Mutating a nanobody against a PH domain-containing protein

The target is a PH domain-containing protein from Sphingomonadaceae, or possibly one domain of it: MASDLFTFICEYEGGTYVSQVLAIDHEKALVEWATLLRKEQPIEGASDHIAQAACDELYSHIVPLTGLTGVWCWSATVMDELALVNIVRSAQPS

The starting binder is a nanobody: QVQLVESGGGLVQAGGSLRLSCAASGSIAGAFRMGWYRQAPGKQRELVAAIDMEDYIPYADSVKGRFTLSRDNAKNTVYLQMNSLKPEDTAVYYCNVELPRAYWGQGTQVTVSS

Structure prediction before any mutation:
């Protein structure tokens, strides 16, 4: 199965955190991003909580942005603050 | 800035019904997600039900079939209809709106007696 490159742009408590994962689709990309968060801990104090939400069925719906192709939004309220994530299917180097 | 005010909580017998309301001081039409959390004594706050921008409404397994979330954008209000209430539903219920900050109400107590 072919993988695509996905860029995650996460806003949390005034910080912006950008990372990339490879996955077969945007739903699997969210799970891969959760794994990356747990491993790299880029968001001090919140990475594990955001990763837990990203794998929680109650937060599993990823909203395509109206009028755009290859761009989605995912959000969760984590430790009383909003984690707002834009997910972009990125061009891969040939 | 948006303020959220919950109402409709109270004491009810098991099997009864309550309807919670969350009135917002401003428009909620552009919210990424809005809904209800609850926190029982000694437990962490948990998501009960929420509605997103595509009107997708996931419910916690413990409330499926008994609770119905709805919204009225013209009144800037989110509702939670709670039917067939059980003692396990006893908690403080909090309204939450993601706009693009997280906004919370002060909570409304729901107590279900056996």

The site on the target combines strand residues (Cys73, Ser75, Ala76, Thr77, Glu81, Leu82, Leu84) with loop residues (Leu58, Tyr59, His61, Val63, Leu65, Asp80). Numbering runs sequentially along each chain, with no antibody scheme. Mutations are always in the binder, and each variant is built on and compared with the baseline, the best design so far. None of these binders has been made or tested, so all structures and binding effects are predictions.

1. Binder Tyr56 in CDR2 rests against target His61, while binder Tyr59 (CDR2) and Arg101 (CDR3) only graze target Leu58 and Leu82, respectively. Might the Y56T, Y59L, R101Y variant be expected to bind more poorly? Yes, much poorer binding is expected, and no reliable binding position emerges. Losing the ring against His61 may matter, but the three mutations cannot be judged separately.

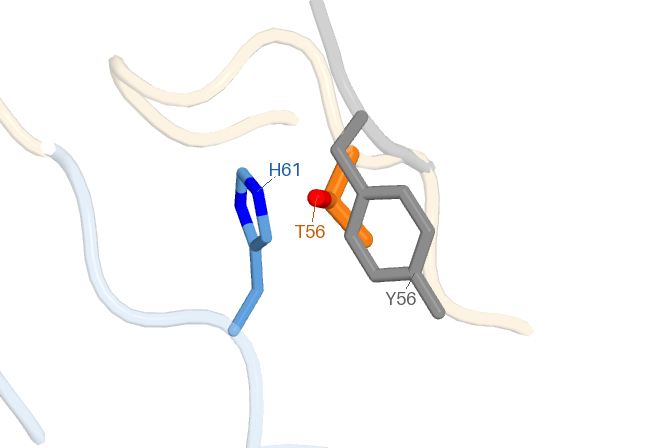
Y56T near target His61, overlaid on the baseline's pose, with the old side chain gray, the new one orange and target residues blue. Each close-up shows one of several predicted models, with close polar atoms joined by dashes; some don't hold up in repeat predictions, and the text doesn't count them.

2. Binder Phe32 in CDR1 packs against target Cys73 and Leu84. Does F32Y cost us anything in binding? No, it is predicted to gain binding, and it joins the baseline. Tyrosine keeps the aromatic ring and both hydrophobic partners. The contacts do not reveal what its hydroxyl adds.

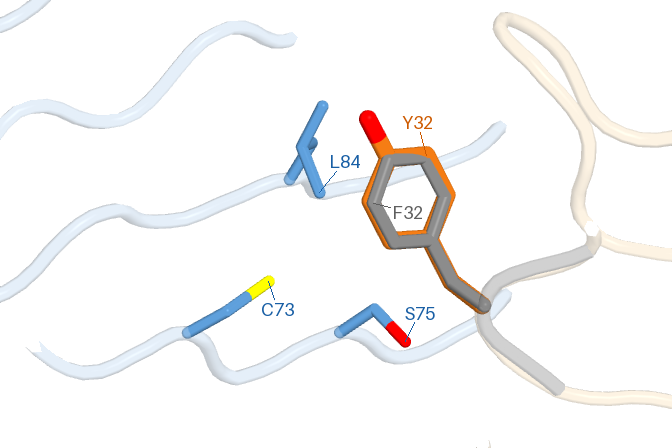
F32Y with target Cys73, Ser75 and Leu84.

3. Binder Tyr32 now covers target Cys73 and Leu84. Would Y32T make a stronger or a weaker candidate? Much weaker, by prediction, and the complex can no longer be modelled with confidence. Threonine retains a hydroxyl but is probably too short to cover this hydrophobic patch.

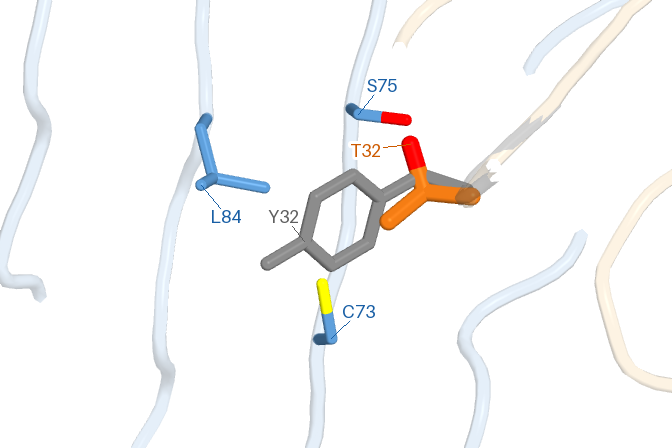
Y32T with target Cys73, Ser75 and Leu84.

4. Binder Pro58 in CDR2 sits against the target's Leu58. Is the P58I variant predicted to be the better binder? No, it is predicted to be far worse. Isoleucine still meets Leu58, so the contacts leave the loss unexplained, though its branched bulk may fit poorly here.

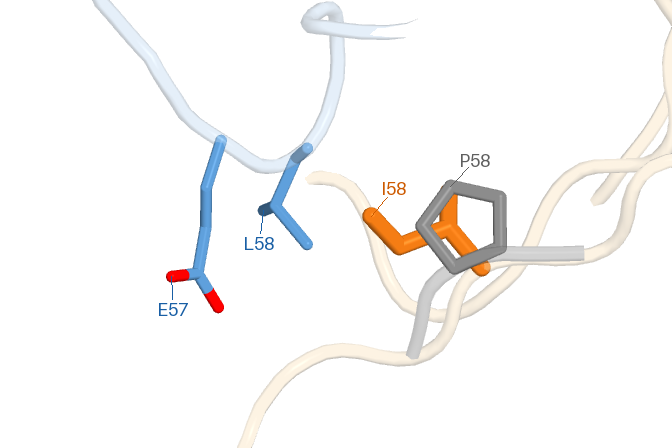
P58I with target Glu57 and Leu58.

5. Binder Asp52 in CDR2 hydrogen-bonds to target His61 and lies against Val63. Might D52S be expected to bind more poorly? Yes, poorer binding is expected. Serine only brushes His61, and binder Glu54 stops packing against that histidine, although binder Ala102 picks up target Thr77. The shorter, neutral side chain seems unable to replace the carboxylate's hydrogen bond.

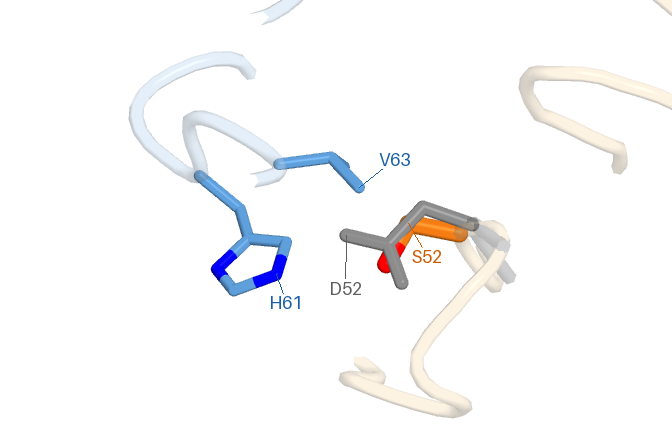
D52S with target His61 and Val63.

6. Binder Arg33 in CDR1 lies along target Tyr59 and hydrogen-bonds to the backbone of target Ser75. Does R33M carry a cost? Yes, a large loss of binding is predicted, with no dependable pose. Methionine is long and flexible too, but it lacks the flat, charged guanidinium group that can lie against a ring and donate hydrogen bonds, which likely matters here.

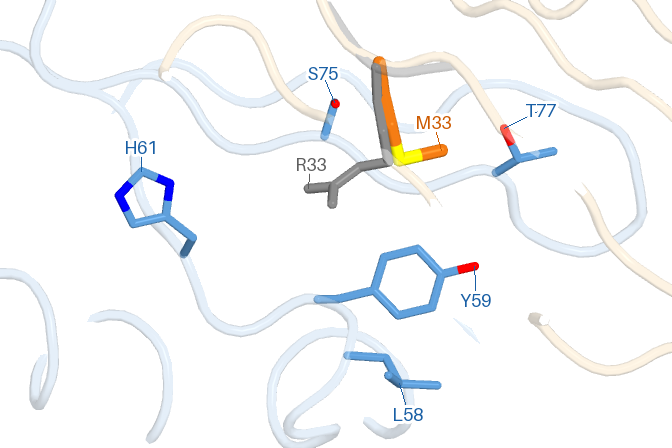
R33M overlaid on the baseline's pose, with target Leu58, Tyr59, His61, Ser75 and Thr77.

7. The binder's own Tyr59 makes only glancing contact with target Leu58. Would Y59F be a stronger or a weaker candidate? Neither; it is modelled as about equivalent, and the baseline keeps tyrosine. Phenylalanine makes the same light contact, suggesting that the hydroxyl contributes little.

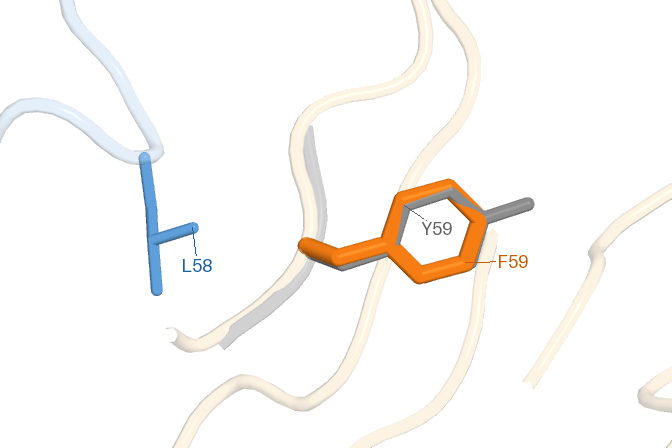
Y59F with target Leu58.

8. Binder Gly30 in CDR1 has no lasting target contact. In CDR2, Glu54 hydrogen-bonds to target His61 and packs against His61, Val63 and Pro64, while Pro58 meets target Leu58. Is the G30N, E54G, P58A variant predicted to bind better? Yes, it is predicted better, and all three mutations enter the baseline. Binder Asn30 still makes no steady contact, Gly54 just grazes Val63, and Ala58 keeps Leu58. The contacts do not explain the gain, and no single mutation can be credited, but the glutamate appears dispensable in this combination.

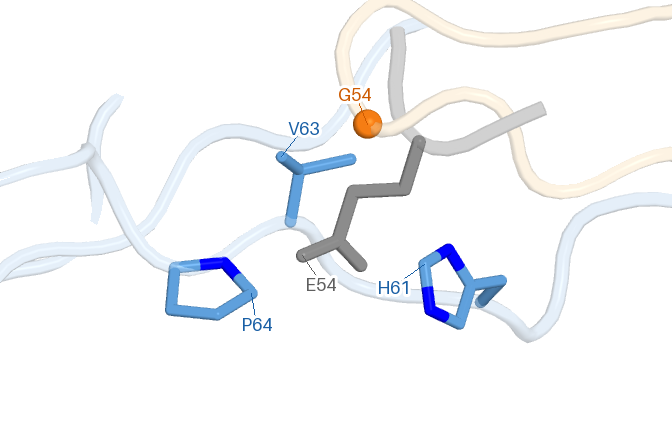
E54G with target His61, Val63 and Pro64.

9. Binder Asp52 engages target His61 and Val63. In CDR3, Glu98 hydrogen-bonds to target Ser75 and Thr77, including the latter's backbone, and packs against Ala76 and Leu82, while Arg101 skims Leu82. Might D52Y, E98D and R101E together be expected to weaken binding? Yes, greatly, and the predicted pose becomes unreliable. Aspartate may be too short for Glu98's hydrogen bonds, or tyrosine may fit badly beside His61; this variant cannot tell us which mutation is responsible.

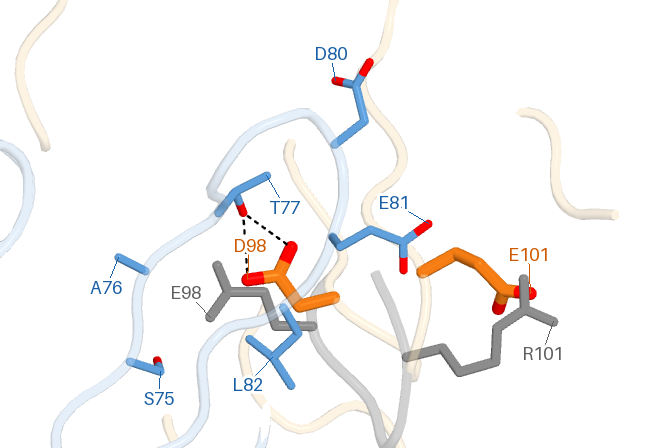
E98D and R101E with target Ser75, Ala76, Thr77, Asp80, Glu81 and Leu82.

10. Binder Asp52 pairs with target His61 and touches Val63. Does D52Q cost us anything? Yes, the predicted loss is large. Glutamine packs against His61 and hydrogen-bonds to its backbone, but it leaves Val63, and binder Met53 loses target Cys73. Alongside the serine result, this suggests that aspartate's particular length and charge matter more than simply having a hydrogen bond.

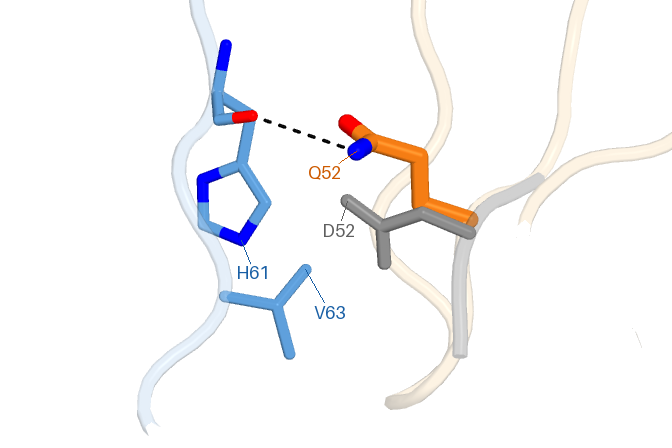
D52Q with target His61 and Val63.

11. Binder Asp52 meets target His61 and Val63, Ala58 meets target Leu58, and Pro100 in CDR3 lightly touches target Leu82. Would the D52Y, A58Y, P100Y variant be stronger or weaker? Much weaker, according to the prediction, which finds no convincing placement. Three new rings may crowd the interface, and the aspartate is gone again, but the individual effects are unknown.

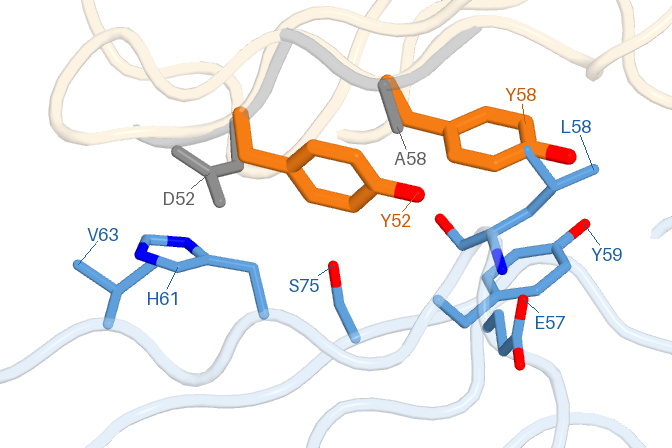
D52Y and A58Y overlaid on the baseline's pose, with target Glu57, Leu58, Tyr59, His61, Val63 and Ser75.

12. Binder Ala58 presents its methyl group to the target's Leu58. Is A58E predicted to be the better binder? No, it is predicted far worse, with an uncertain pose. A larger, charged side chain probably suits the leucine poorly, and nearby target Glu57 could repel it.

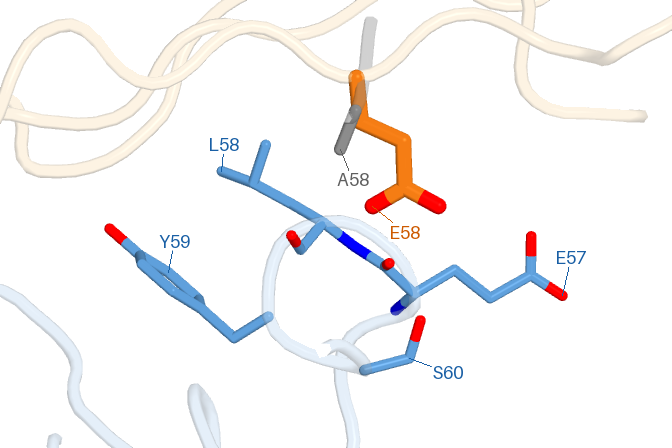
A58E with target Glu57, Leu58, Tyr59 and Ser60.

13. The ring of binder Tyr32 spans target Cys73 and Leu84. Might Y32I be expected to bind more poorly? Yes, it should be poorer in the model. Isoleucine keeps Leu84 but misses Cys73, and binder Glu98 loses its packing against target Ala76. Hydrophobicity alone seems insufficient without the ring's reach and shape.

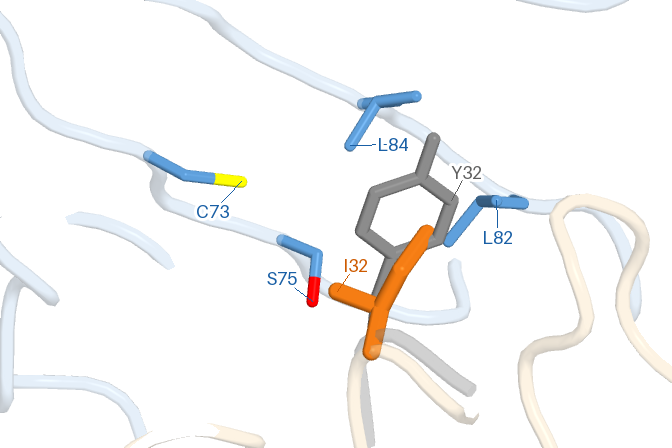
Y32I with target Cys73, Ser75, Leu82 and Leu84.

14. Binder Tyr32 contacts target Cys73 and Leu84, Tyr56 contacts target His61, and Ala102 in CDR3 nestles against target Glu81 and Leu82. Is there a cost to combining Y32W, Y56L and A102V? Yes, a heavy loss of binding is predicted, and no trustworthy pose remains. Tryptophan and valine add bulk at existing contacts while leucine removes a ring, and any of these could contribute.

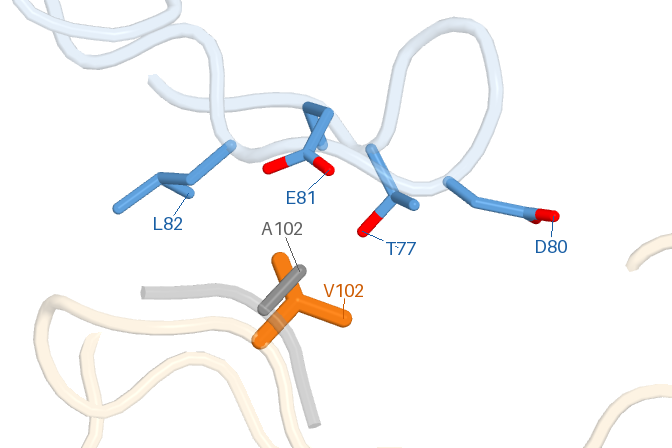
A102V with target Thr77, Asp80, Glu81 and Leu82.

15. Binder Pro100 has only a slight contact with target Leu82. Would P100E be a stronger or a weaker candidate? Stronger, by prediction, so it joins the baseline. Glutamate also only grazes Leu82, but binder Ala102 now packs against target Thr77. Releasing proline's backbone constraint may let CDR3 settle more closely, since the new charge has no evident partner.

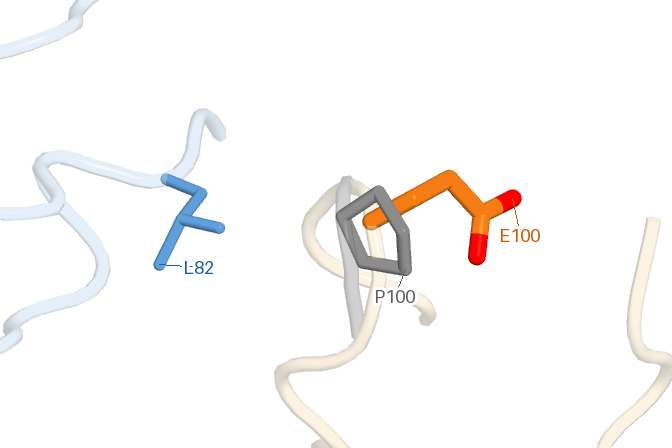
P100E with target Leu82.

16. Binder Met53 in CDR2 bridges target Val63 and Cys73. Is M53P predicted to bind better? No, it is predicted worse. Proline keeps Val63 but loses Cys73. It probably lacks methionine's reach across the hydrophobic surface, and it may also constrain the loop.

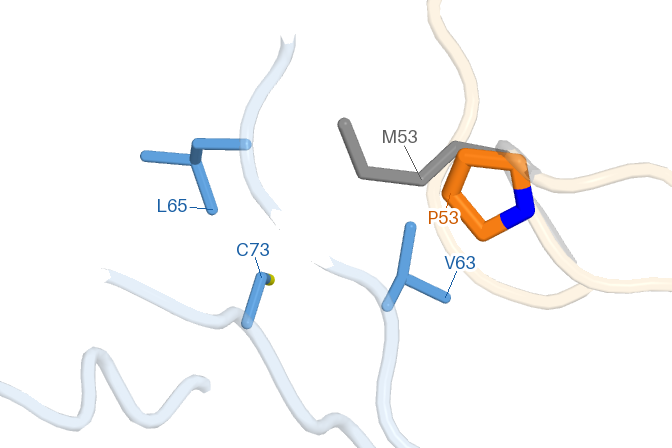
M53P with target Val63, Leu65 and Cys73.

17. Binder Tyr32 covers target Cys73 and Leu84, Ala58 touches target Leu58, and Glu100 skims target Leu82. Might the Y32L, A58S, E100R variant be expected to bind more poorly? Yes, far poorer binding is expected. Binder Leu32 contacts Ser75, Leu82 and Leu84 but leaves Cys73. Binder Ser58 keeps Leu58 and adds a hydrogen bond to its backbone, while Arg100 still only skims Leu82. The new contacts evidently do not compensate; losing the ring is a plausible cause, though it is not isolated here.

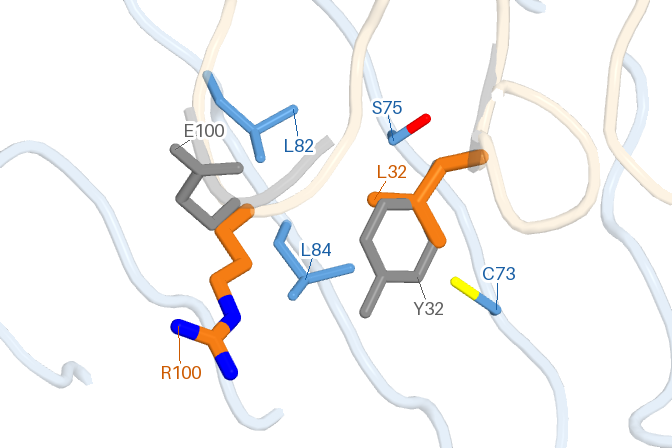
Y32L and E100R with target Cys73, Ser75, Leu82 and Leu84.

18. Binder Tyr32 lies over target Cys73 and Leu84. Does Y32R cost us binding? Yes, a great deal in the prediction. Arginine reaches Leu84, but both it and binder Met53 are left without contact to Cys73. Its length seems a poor substitute for a ring, and its charge is likely unwelcome on this nonpolar patch.

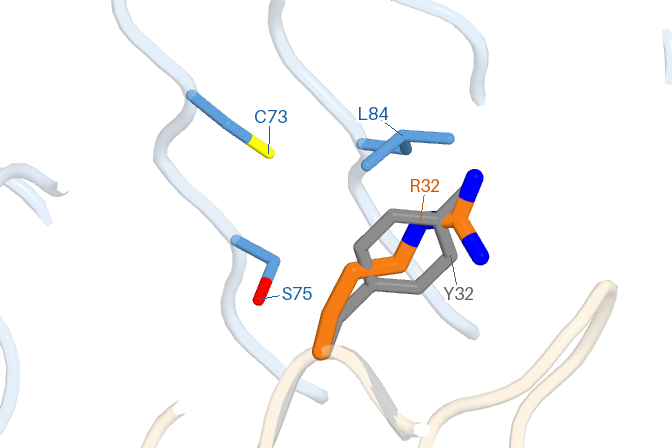
Y32R with target Cys73, Ser75 and Leu84.

19. Binder Gly54 just brushes target Val63. Would G54A be stronger or weaker? Neither; it is predicted to be about the same, and glycine stays. The methyl group packs against Val63 while binder Met53 loses target Cys73, so the two effects may cancel.

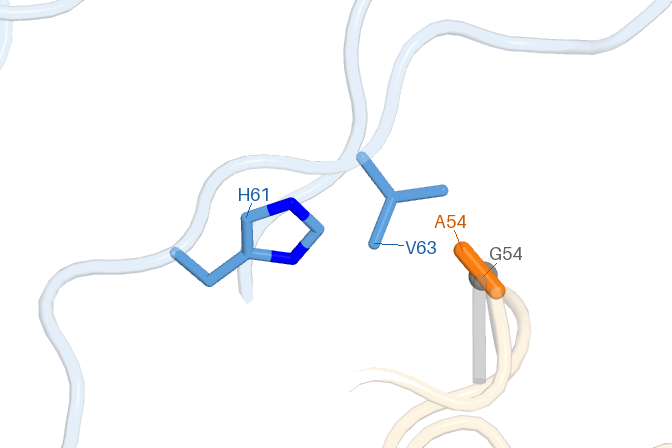
G54A with target His61 and Val63.

The best design overall is variant 15, which carries G30N, F32Y, E54G, P58A and P100E. It has a confidently modelled interface and is predicted to bind far better than the starting nanobody.

Its sequence is: QVQLVESGGGLVQAGGSLRLSCAASGSIANAYRMGWYRQAPGKQRELVAAIDMGDYIAYADSVKGRFTLSRDNAKNTVYLQMNSLKPEDTAVYYCNVELERAYWGQGTQVTVSS

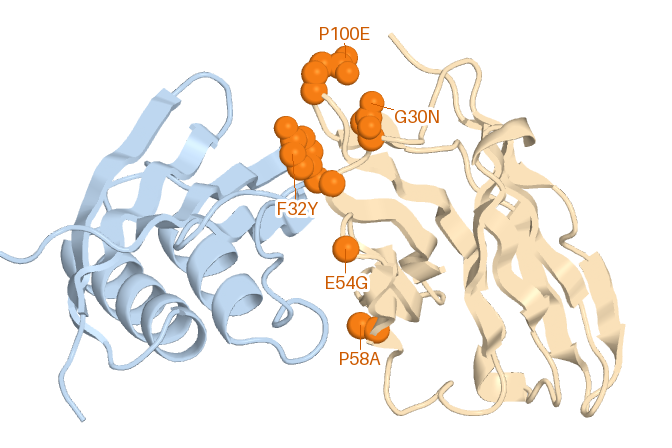
The whole final complex, with the target pale blue, the binder pale orange and side chains that differ from the start as orange spheres.

For this target, the predictions favor a ring at binder position 32, preferably tyrosine, over target Cys73 and Leu84, with Met53 reaching from target Val63 to Cys73. They favor keeping binder Arg33 against target Tyr59 and binder Asp52 hydrogen-bonded to target His61. Position 58 seems to need a compact side chain, such as alanine or proline, against target Leu58. Position 100 does better with glutamate than proline, while binder positions 54 and 59 tolerate conservative swaps.

Other binder residues support the modelled interface but are never mutated alone. Asn96 and Glu98 hydrogen-bond to target Thr77, with Glu98 also bonding to Ser75. Tyr56 rests on target His61, and Ala102 fits against target Thr77, Glu81 and Leu82. In the framework, Tyr37 hydrogen-bonds to target Tyr59, Leu47 packs against target Leu58 and Tyr59, Arg45 forms a salt bridge with target Asp80, and Trp104 lies against target Thr77 and Asp80.

The predictions argue against nonaromatic residues at binder position 32, bulk or negative charge at 58, proline at 53, and giving up Arg33 or Asp52. They also favor preserving the fit of these residues over collecting extra contacts, since a new hydrogen bond can accompany a much poorer predicted binder.